Scientist: The target is a carboxymuconolactone decarboxylase-like domain-containing protein from Alphaproteobacteria, with this sequence: MVAVDLGRYILKFSYGDVFSTPGLDIKSRELASVAALTARGTMAHEMPLKVHVQGALNTGATRQEVSEAILHMLPYAGFSRVQSAMALAGEVFSQQ

The starting nanobody, numbered sequentially along its chain, is: EVQLVESGGGLVQAGGSLRLSCVASGIIVEKELLAWYRQPPGNERDWVATIYKDRTEEADSVKGRFTVSRDNAKNTLYLQMNSLEPEDTATYYCWDVLKLIWGQGTLVTVSS

Here is the predicted structure of the unmutated complex.
């Protein structure tokens, strides 16, 4: 819990102007972050993905919306990265 | 209720073959993102193979030896395992990736 919150805090501190532009709502930003981190790969970066999955849920995304954002990366990142991200998302879902 | 039930595991000598089955209920396997994983004794689960629509992919460690497939009429996922090695010894699981549903697993033991 504390580590997840700290990760979000550090990111918002460093990139707050990007996160606060007026055209994109916070739920959409969280889902975009989940998608980007899925495509990048999660081996070295498990906590950032989990932070943004939790952020998406906290801002109104459903489990289905999170899962489909991850699946959407299949054409760009392949099965392995999608599967790994889904496993991590599942850990976050089980903690709700 | 979604259920996945694996079968076909057993003891086999190195160089042998097995075919694993995963019978599904509560989903239509033709439409699902389905994967085989394996867990060697005392280790984490490792990806083996995935099928989605008309696409399949096998992990590098098993490519050319293992083939994932499905029979839509029987609503069943298969893993054909050839040229088995002792390192293939594991409990094999099928996984519905997006629904996060795992089967109970089937044990494969490959003797040297």
């Amino acid at each position: 819990m504390v580590a997840v919150d700290l990760g979000r805090y550090i990111l918002k501190f460093s990139y707050g102007d990007v996160f606060s532009t007026p055209g994109l709502d916070i739920k959409s930003r969280e889902l975009a972050s989940v998608a980007a981190l899925t495509a990048r790969g999660t081996m070295a970066h498990e906590m950032p993905l989990k932070v943004h999955v939790q952020g998406a849920l906290n801002t109104g995304a459903t489990r289905q919306e999170v899962s489909e954002a991850i699946l959407h990366m299949l054409p760009y990142a392949g099965f392995s990265r999608v599967q790994s991200a889904m496993a991590l998302a599942g850990e976050v879902f089980s903690q709700q | 209720e979604v259920q996945l039930v694996e079968s076909g595991g057993g003891l086999v000598q190195a160089g042998g073959s097995l075919r694993l089955s995963c019978v599904a209920s509560g989903i239509i396997v033709e439409k699902e993102l389905l994967a085989w994983y394996r867990q060697p004794p005392g280790n984490e689960r490792d990806w083996v193979a995935t099928i989605y629509k008309d696409r399949t992919e096998e992990a590098d460690s098993v490519k050319g030896r293992f083939t994932v497939s499905r029979d839509n009429a029987k609503n069943t996922l298969y893993l054909q395992m050839n040229s088995l090695e002792p390192e293939d010894t594991a409990t094999y699981y099928c996984w519905d990736v997006l629904k996060l549903i795992w089967g109970q697993g089937t044990l494969v033991t490959v003797s040297s």

Colleague: All the structures and binding effects here come from computation, with none measured in an experiment.

Scientist: What does E57→Y/V97→L do to the nanobody?

Colleague: It is predicted to destabilize the complex severely. In the starting design, E57 in CDR2 lies against the target's F79, and V97 in CDR3 against the target's Q83 and M86. Both replacements are bulkier and may crowd those surfaces, but the variant has no reliable docked position, so there are no new contacts to inspect. The starting design remains the parent, the best so far, on which the next mutations are made.

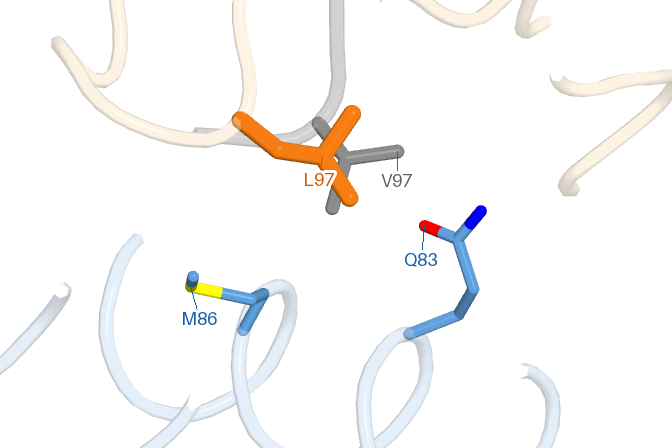
V97→L beside target Q83 and M86, with the old side chain in gray, the new one in orange and target residues in blue. Here and below, any dashes link polar atoms that lie close in one sampled model; the discussion ignores those that don't recur across predictions.

Scientist: How about R55→M/K99→E?

Colleague: That pair is expected to enhance affinity, and it becomes the parent. Position 55 in CDR2 rests on the target's F79 before and after. Methionine is flexible like arginine but uncharged, which plausibly makes it a better neighbor for an aromatic ring. Position 99 in CDR3 reverses its charge, with no lasting target contact in either form. Since the mutations come together, neither can take sole credit.

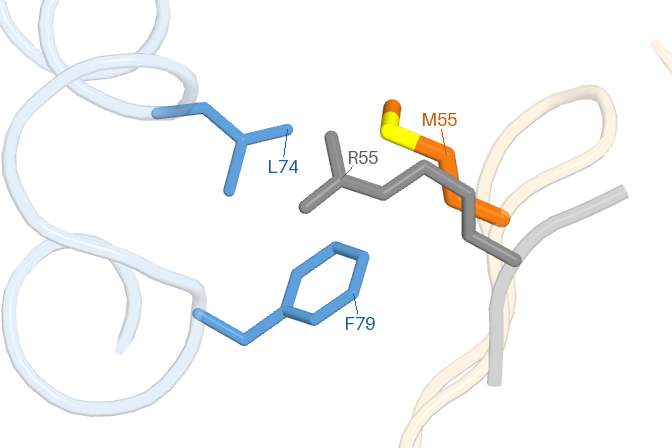
R55→M with target L74 and F79.

Scientist: And K53→R/T56→S, both in CDR2?

Colleague: These are predicted to stabilize the complex, so both are carried forward. The contacts don't explain the gain. Position 53 keeps its positive charge and makes no steady contact with the target, while position 56 loses a methyl group and still only grazes the target's F79. An indirect effect on the loop's shape is possible.

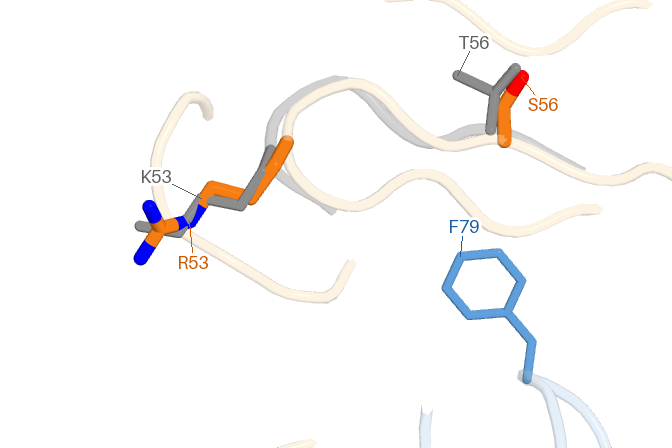
T56→S and K53→R, shown with target F79.

Scientist: What happens with T50→S?

Colleague: Affinity is expected to rise, making this the new parent. T50 in CDR2 lies against the target's F79 and Q83 and forms a hydrogen bond to Q83. Serine keeps the hydroxyl, that bond and the F79 contact, though it no longer packs against Q83. Meanwhile, the nanobody's framework residue W47 gains contact with F79. Removing the methyl group may let the surfaces settle together so that the two aromatic side chains meet.

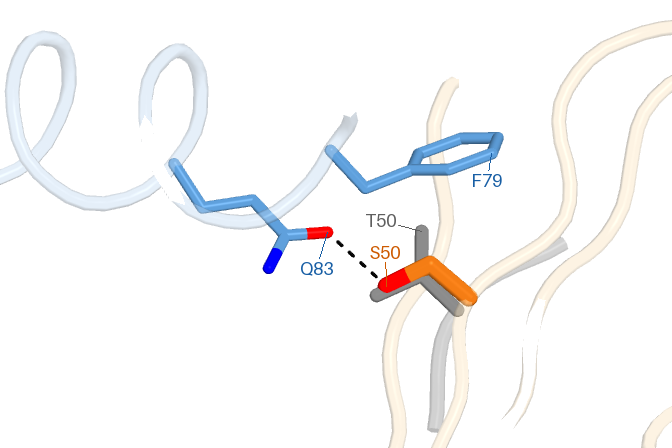
T50→S with target F79 and Q83.

Scientist: Where does L33→S/E57→A leave the design?

Colleague: With a large predicted drop in affinity, so the parent stays. L33 in CDR1 and E57 both flank the target's F79, and the variant cannot be placed on the target with confidence. Serine is small and polar where leucine offers a hydrophobic surface, and alanine lacks most of glutamate's reach. Together they probably leave the ring poorly covered, though their separate shares are unknown.

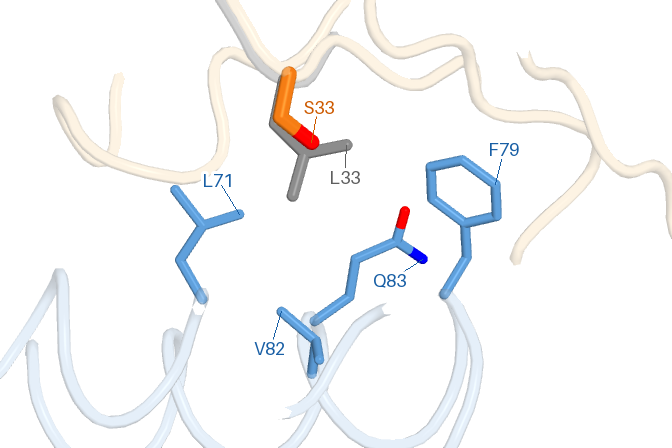
L33→S overlaid on the parent's pose, with target L71, F79, V82 and Q83.

Scientist: What about V97→I/L98→F in CDR3?

Colleague: The complex is predicted to be much less stable, and neither mutation is kept. I97 retains valine's contacts with the target's Q83 and M86 and also reaches V82. L98 lies against the target's L71 and M86, whereas F98 keeps L71, loses M86 and makes a backbone hydrogen bond to the target's R63. The nanobody's W47 also comes away from F79 and from S80, which it touches in the parent. The larger side chains may shift the whole nanobody, costing more than the new contacts return.

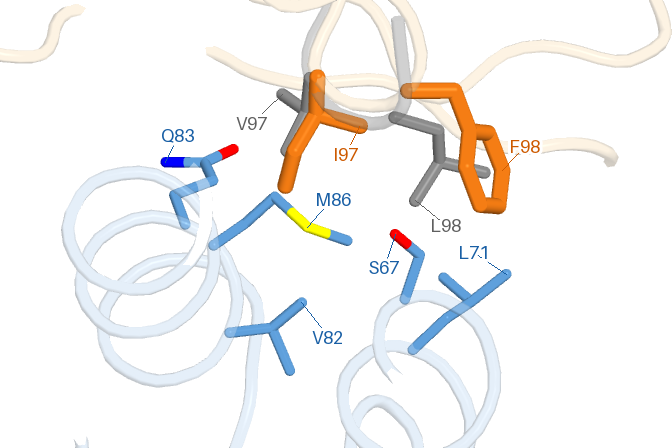
L98→F and V97→I with target S67, L71, V82, Q83 and M86.

Scientist: And L98→A by itself?

Colleague: It is expected to reduce affinity sharply, leaving the parent in place. Alanine loses the target's L71 and only brushes M86. The nanobody's L33 picks up contact with L71, but W47 again parts from F79 and S80. This mutation stands alone, so the loss belongs to position 98. Leucine seems to have the length and shape to span the hydrophobic surface between L71 and M86, which neither alanine nor phenylalanine does in these models.

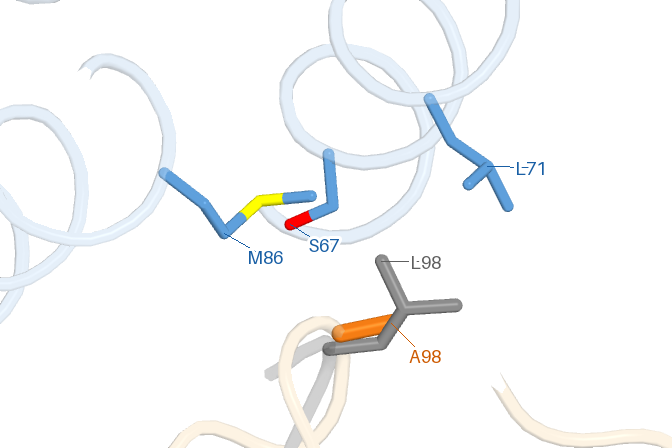
L98→A with target S67, L71 and M86.

Scientist: How does V29→I/V97→I fare?

Colleague: It is predicted to destabilize the complex strongly and is set aside. Position 29 in CDR1 has no persistent target contact as either residue. I97 still meets the target's Q83 and M86, yet the nanobody's W95 loses Q83, and W47 loses F79 and S80. That makes position 97 the likelier cause: even one extra carbon there might hold the neighboring surfaces apart.

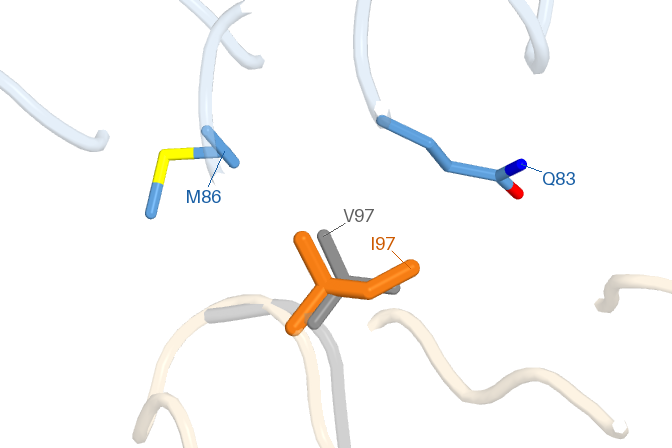
V97→I with target Q83 and M86.

Scientist: What comes of L33→A/S50→T?

Colleague: A steep fall in expected affinity, so the parent is unchanged. In the parent, both positions touch the target's F79 and S50 hydrogen-bonds to Q83, but the variant has no dependable binding pose. Threonine restores the less favorable residue at 50, although earlier designs do dock with it. I therefore suspect that shortening L33 adds to the damage by taking hydrophobic cover away from F79.

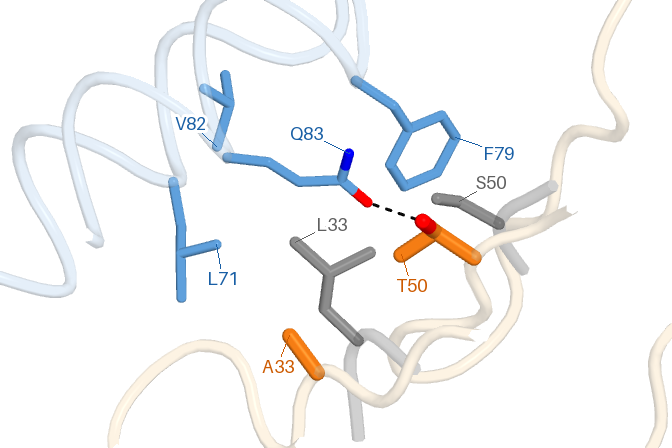
S50→T and L33→A with target L71, F79, V82 and Q83.

Scientist: What is the effect of W95→Q/V97→L?

Colleague: They are predicted to reduce affinity greatly, and both are dropped. W95 in CDR3 lays its broad ring against the target's Q83 and A87, while the smaller, polar glutamine makes no sustained contact. L97 still touches Q83 and M86. Farther off, the nanobody's framework Y37 loses its hydrogen bond to Q83, and W47 leaves F79 and S80. Losing the tryptophan probably loosens the fit around Q83, though the bulkier leucine may contribute.

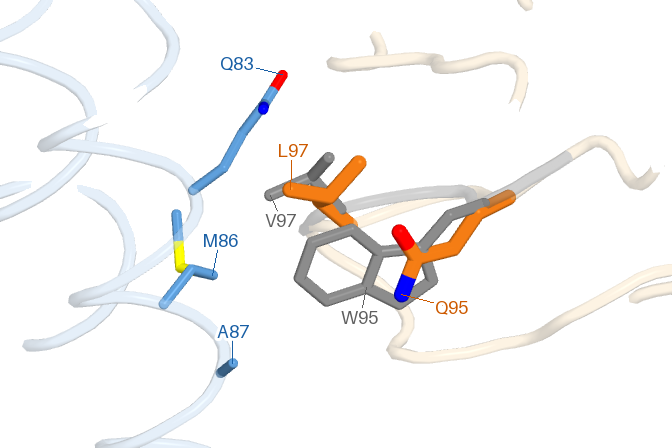
V97→L and W95→Q with target Q83, M86 and A87.

Scientist: And V97→K alone?

Colleague: The prediction is a major destabilization of the complex, so valine stays. Its compact side chain nestles against the target's Q83 and M86, and with lysine no credible docked arrangement emerges. A long, charged side chain probably cannot fit there, and burying its charge without a partner would be costly. Here the effect can be assigned to position 97 itself.

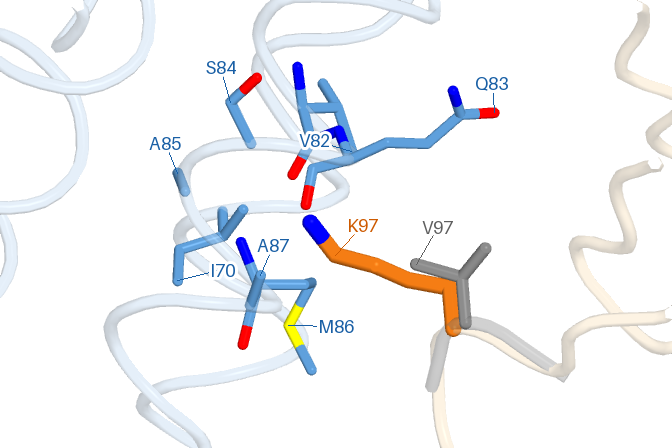
V97→K overlaid on the parent's pose, with target I70, V82, Q83, S84, A85, M86 and A87.

Scientist: What does Y52→I/V97→I give?

Colleague: Expected affinity is far lower, and the parent stands. Its Y52 in CDR2 stretches across the target's L71, L74 and F79. Isoleucine is hydrophobic too, but it is shorter and has no flat ring, so it may fail to cover that patch. The variant's position on the target is uncertain, and I97 appears in other poorly scoring designs, so the loss can't be pinned on position 52 alone.

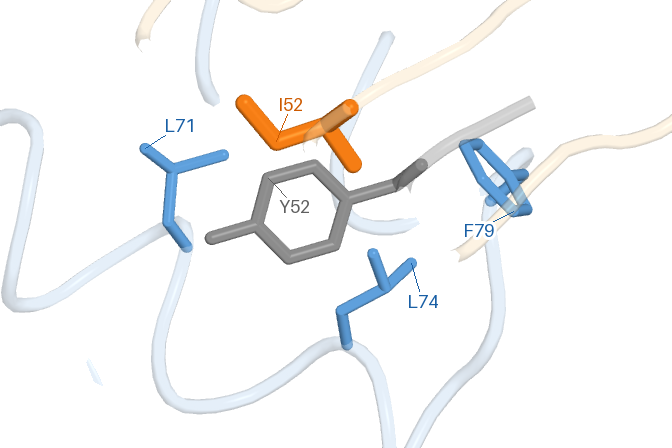
Y52→I with target L71, L74 and F79.

Scientist: How about S56→L/V97→I?

Colleague: This combination is predicted to destabilize the complex substantially and isn't adopted. Leucine at 56 only skims the target's F79, as serine does, and I97 keeps Q83 and M86. The nanobody's W95 loses Q83, and W47 loses F79 and S80, just as with V29→I/V97→I. Seeing the same pattern beside a different partner mutation strengthens the inference that isoleucine is too large for position 97.

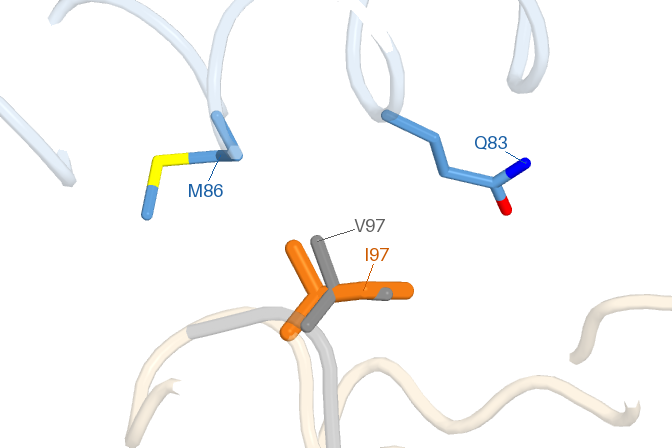
V97→I next to target Q83 and M86.

Scientist: What happens with S56→N/L100→I?

Colleague: Affinity is expected to fall, though less drastically, and the parent is retained. N56 remains at the fringe of the target's F79. In CDR3, I100 touches the target's M86, G90 and F93, just as leucine does. However, the nanobody's L98 loses M86 and W47 loses S80. Isoleucine branches closer to the backbone and may nudge the loop out of place, but a contribution from asparagine can't be excluded.

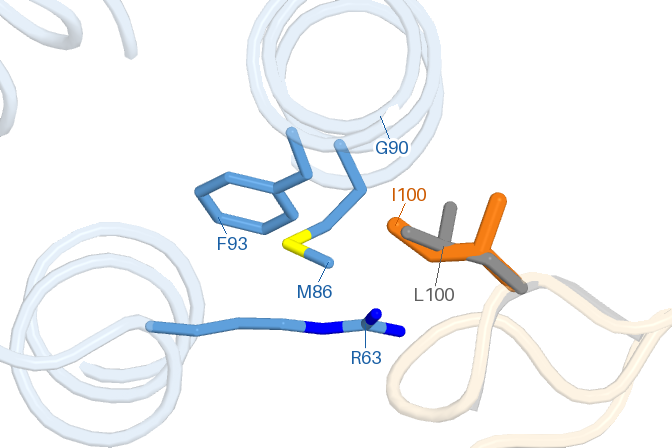
L100→I with target R63, M86, G90 and F93.

Scientist: And A35→K/Y52→R?

Colleague: These are predicted to reduce affinity heavily, so neither is carried forward. A35 in CDR1 just brushes the target's Q83, and Y52 covers L71, L74 and F79. The variant has no trustworthy pose to examine. Lysine probably needs more room than alanine's site offers, while arginine would bring a charge onto a hydrophobic patch, and either could be disruptive.

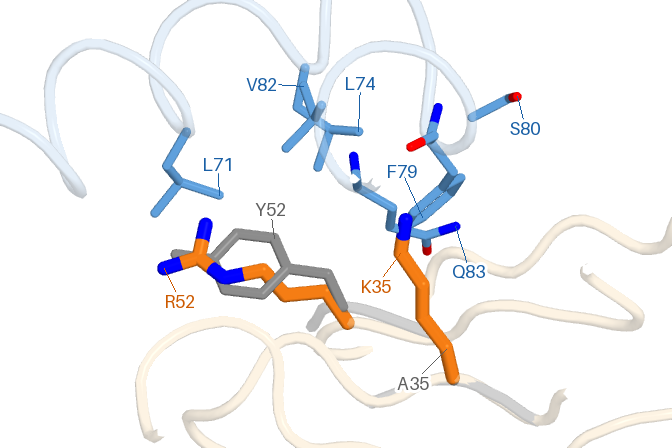
Y52→R and A35→K overlaid on the parent's pose, with target L71, L74, F79, S80, V82 and Q83.

Scientist: What about A35→Y/V97→N?

Colleague: A marked destabilization of the complex is predicted, and the parent stays. Again the model finds no convincing way to dock the variant. Tyrosine puts a large ring where alanine barely reaches the target's Q83, which could cause crowding. Asparagine is close to valine in size but polar, so it probably suits the target's M86 less well. The two effects can't be separated.

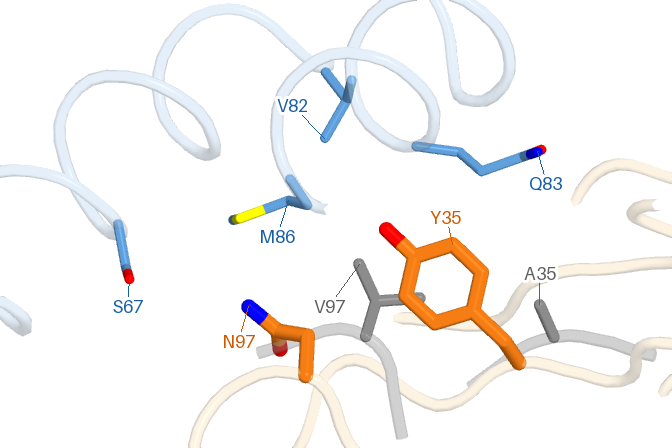
V97→N and A35→Y with target S67, V82, Q83 and M86.

Scientist: Which design is best overall?

Colleague: The one carrying T50→S/K53→R/R55→M/T56→S/K99→E. It has a confidently modelled interface and is expected to enhance affinity greatly over the start. Its sequence is: EVQLVESGGGLVQAGGSLRLSCVASGIIVEKELLAWYRQPPGNERDWVASIYRDMSEEADSVKGRFTVSRDNAKNTLYLQMNSLEPEDTATYYCWDVLELIWGQGTLVTVSS

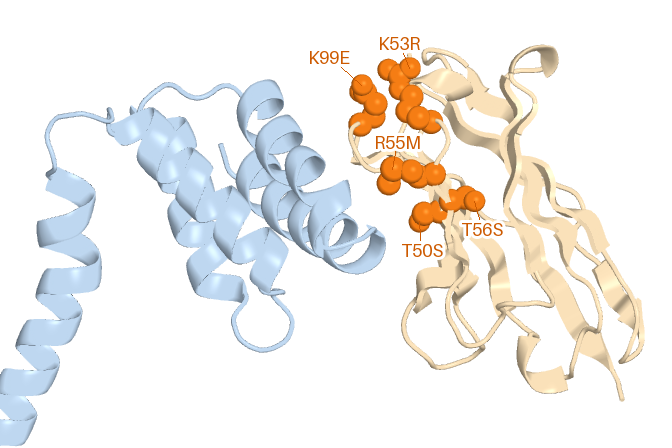
The whole final complex, with the target in pale blue, the nanobody in pale orange and side chains that differ from the start as orange spheres.

Scientist: So what does this target want from a binder?

Colleague: The predictions favor close, largely hydrophobic packing against its helical surface. The target's F79 is surrounded by the nanobody's L33, W47, S50, Y52, M55 and E57. That region appears to suit a leucine at 33, an aromatic ring at 52 that also reaches L71 and L74, and an uncharged chain at 55 that touches L74 as well. The target's Q83 makes hydrogen bonds with Y37 and S50, and serine is preferred to threonine at 50.

In CDR3, the predictions favor a broad tryptophan at 95 against Q83 and A87, a compact valine at 97 against Q83 and M86, and leucines at 98 and 100 covering L71, M86, G90 and F93.

They argue against shortening L33 or L98, replacing the rings at 52 and 95, enlarging A35, or putting extra bulk, polarity or charge at 97. Most of these lessons rest on paired mutations, with the most direct evidence coming from T50→S, L98→A and V97→K. Even a conservative swap that keeps its own contacts is best judged by whether the rest of the interface stays in place.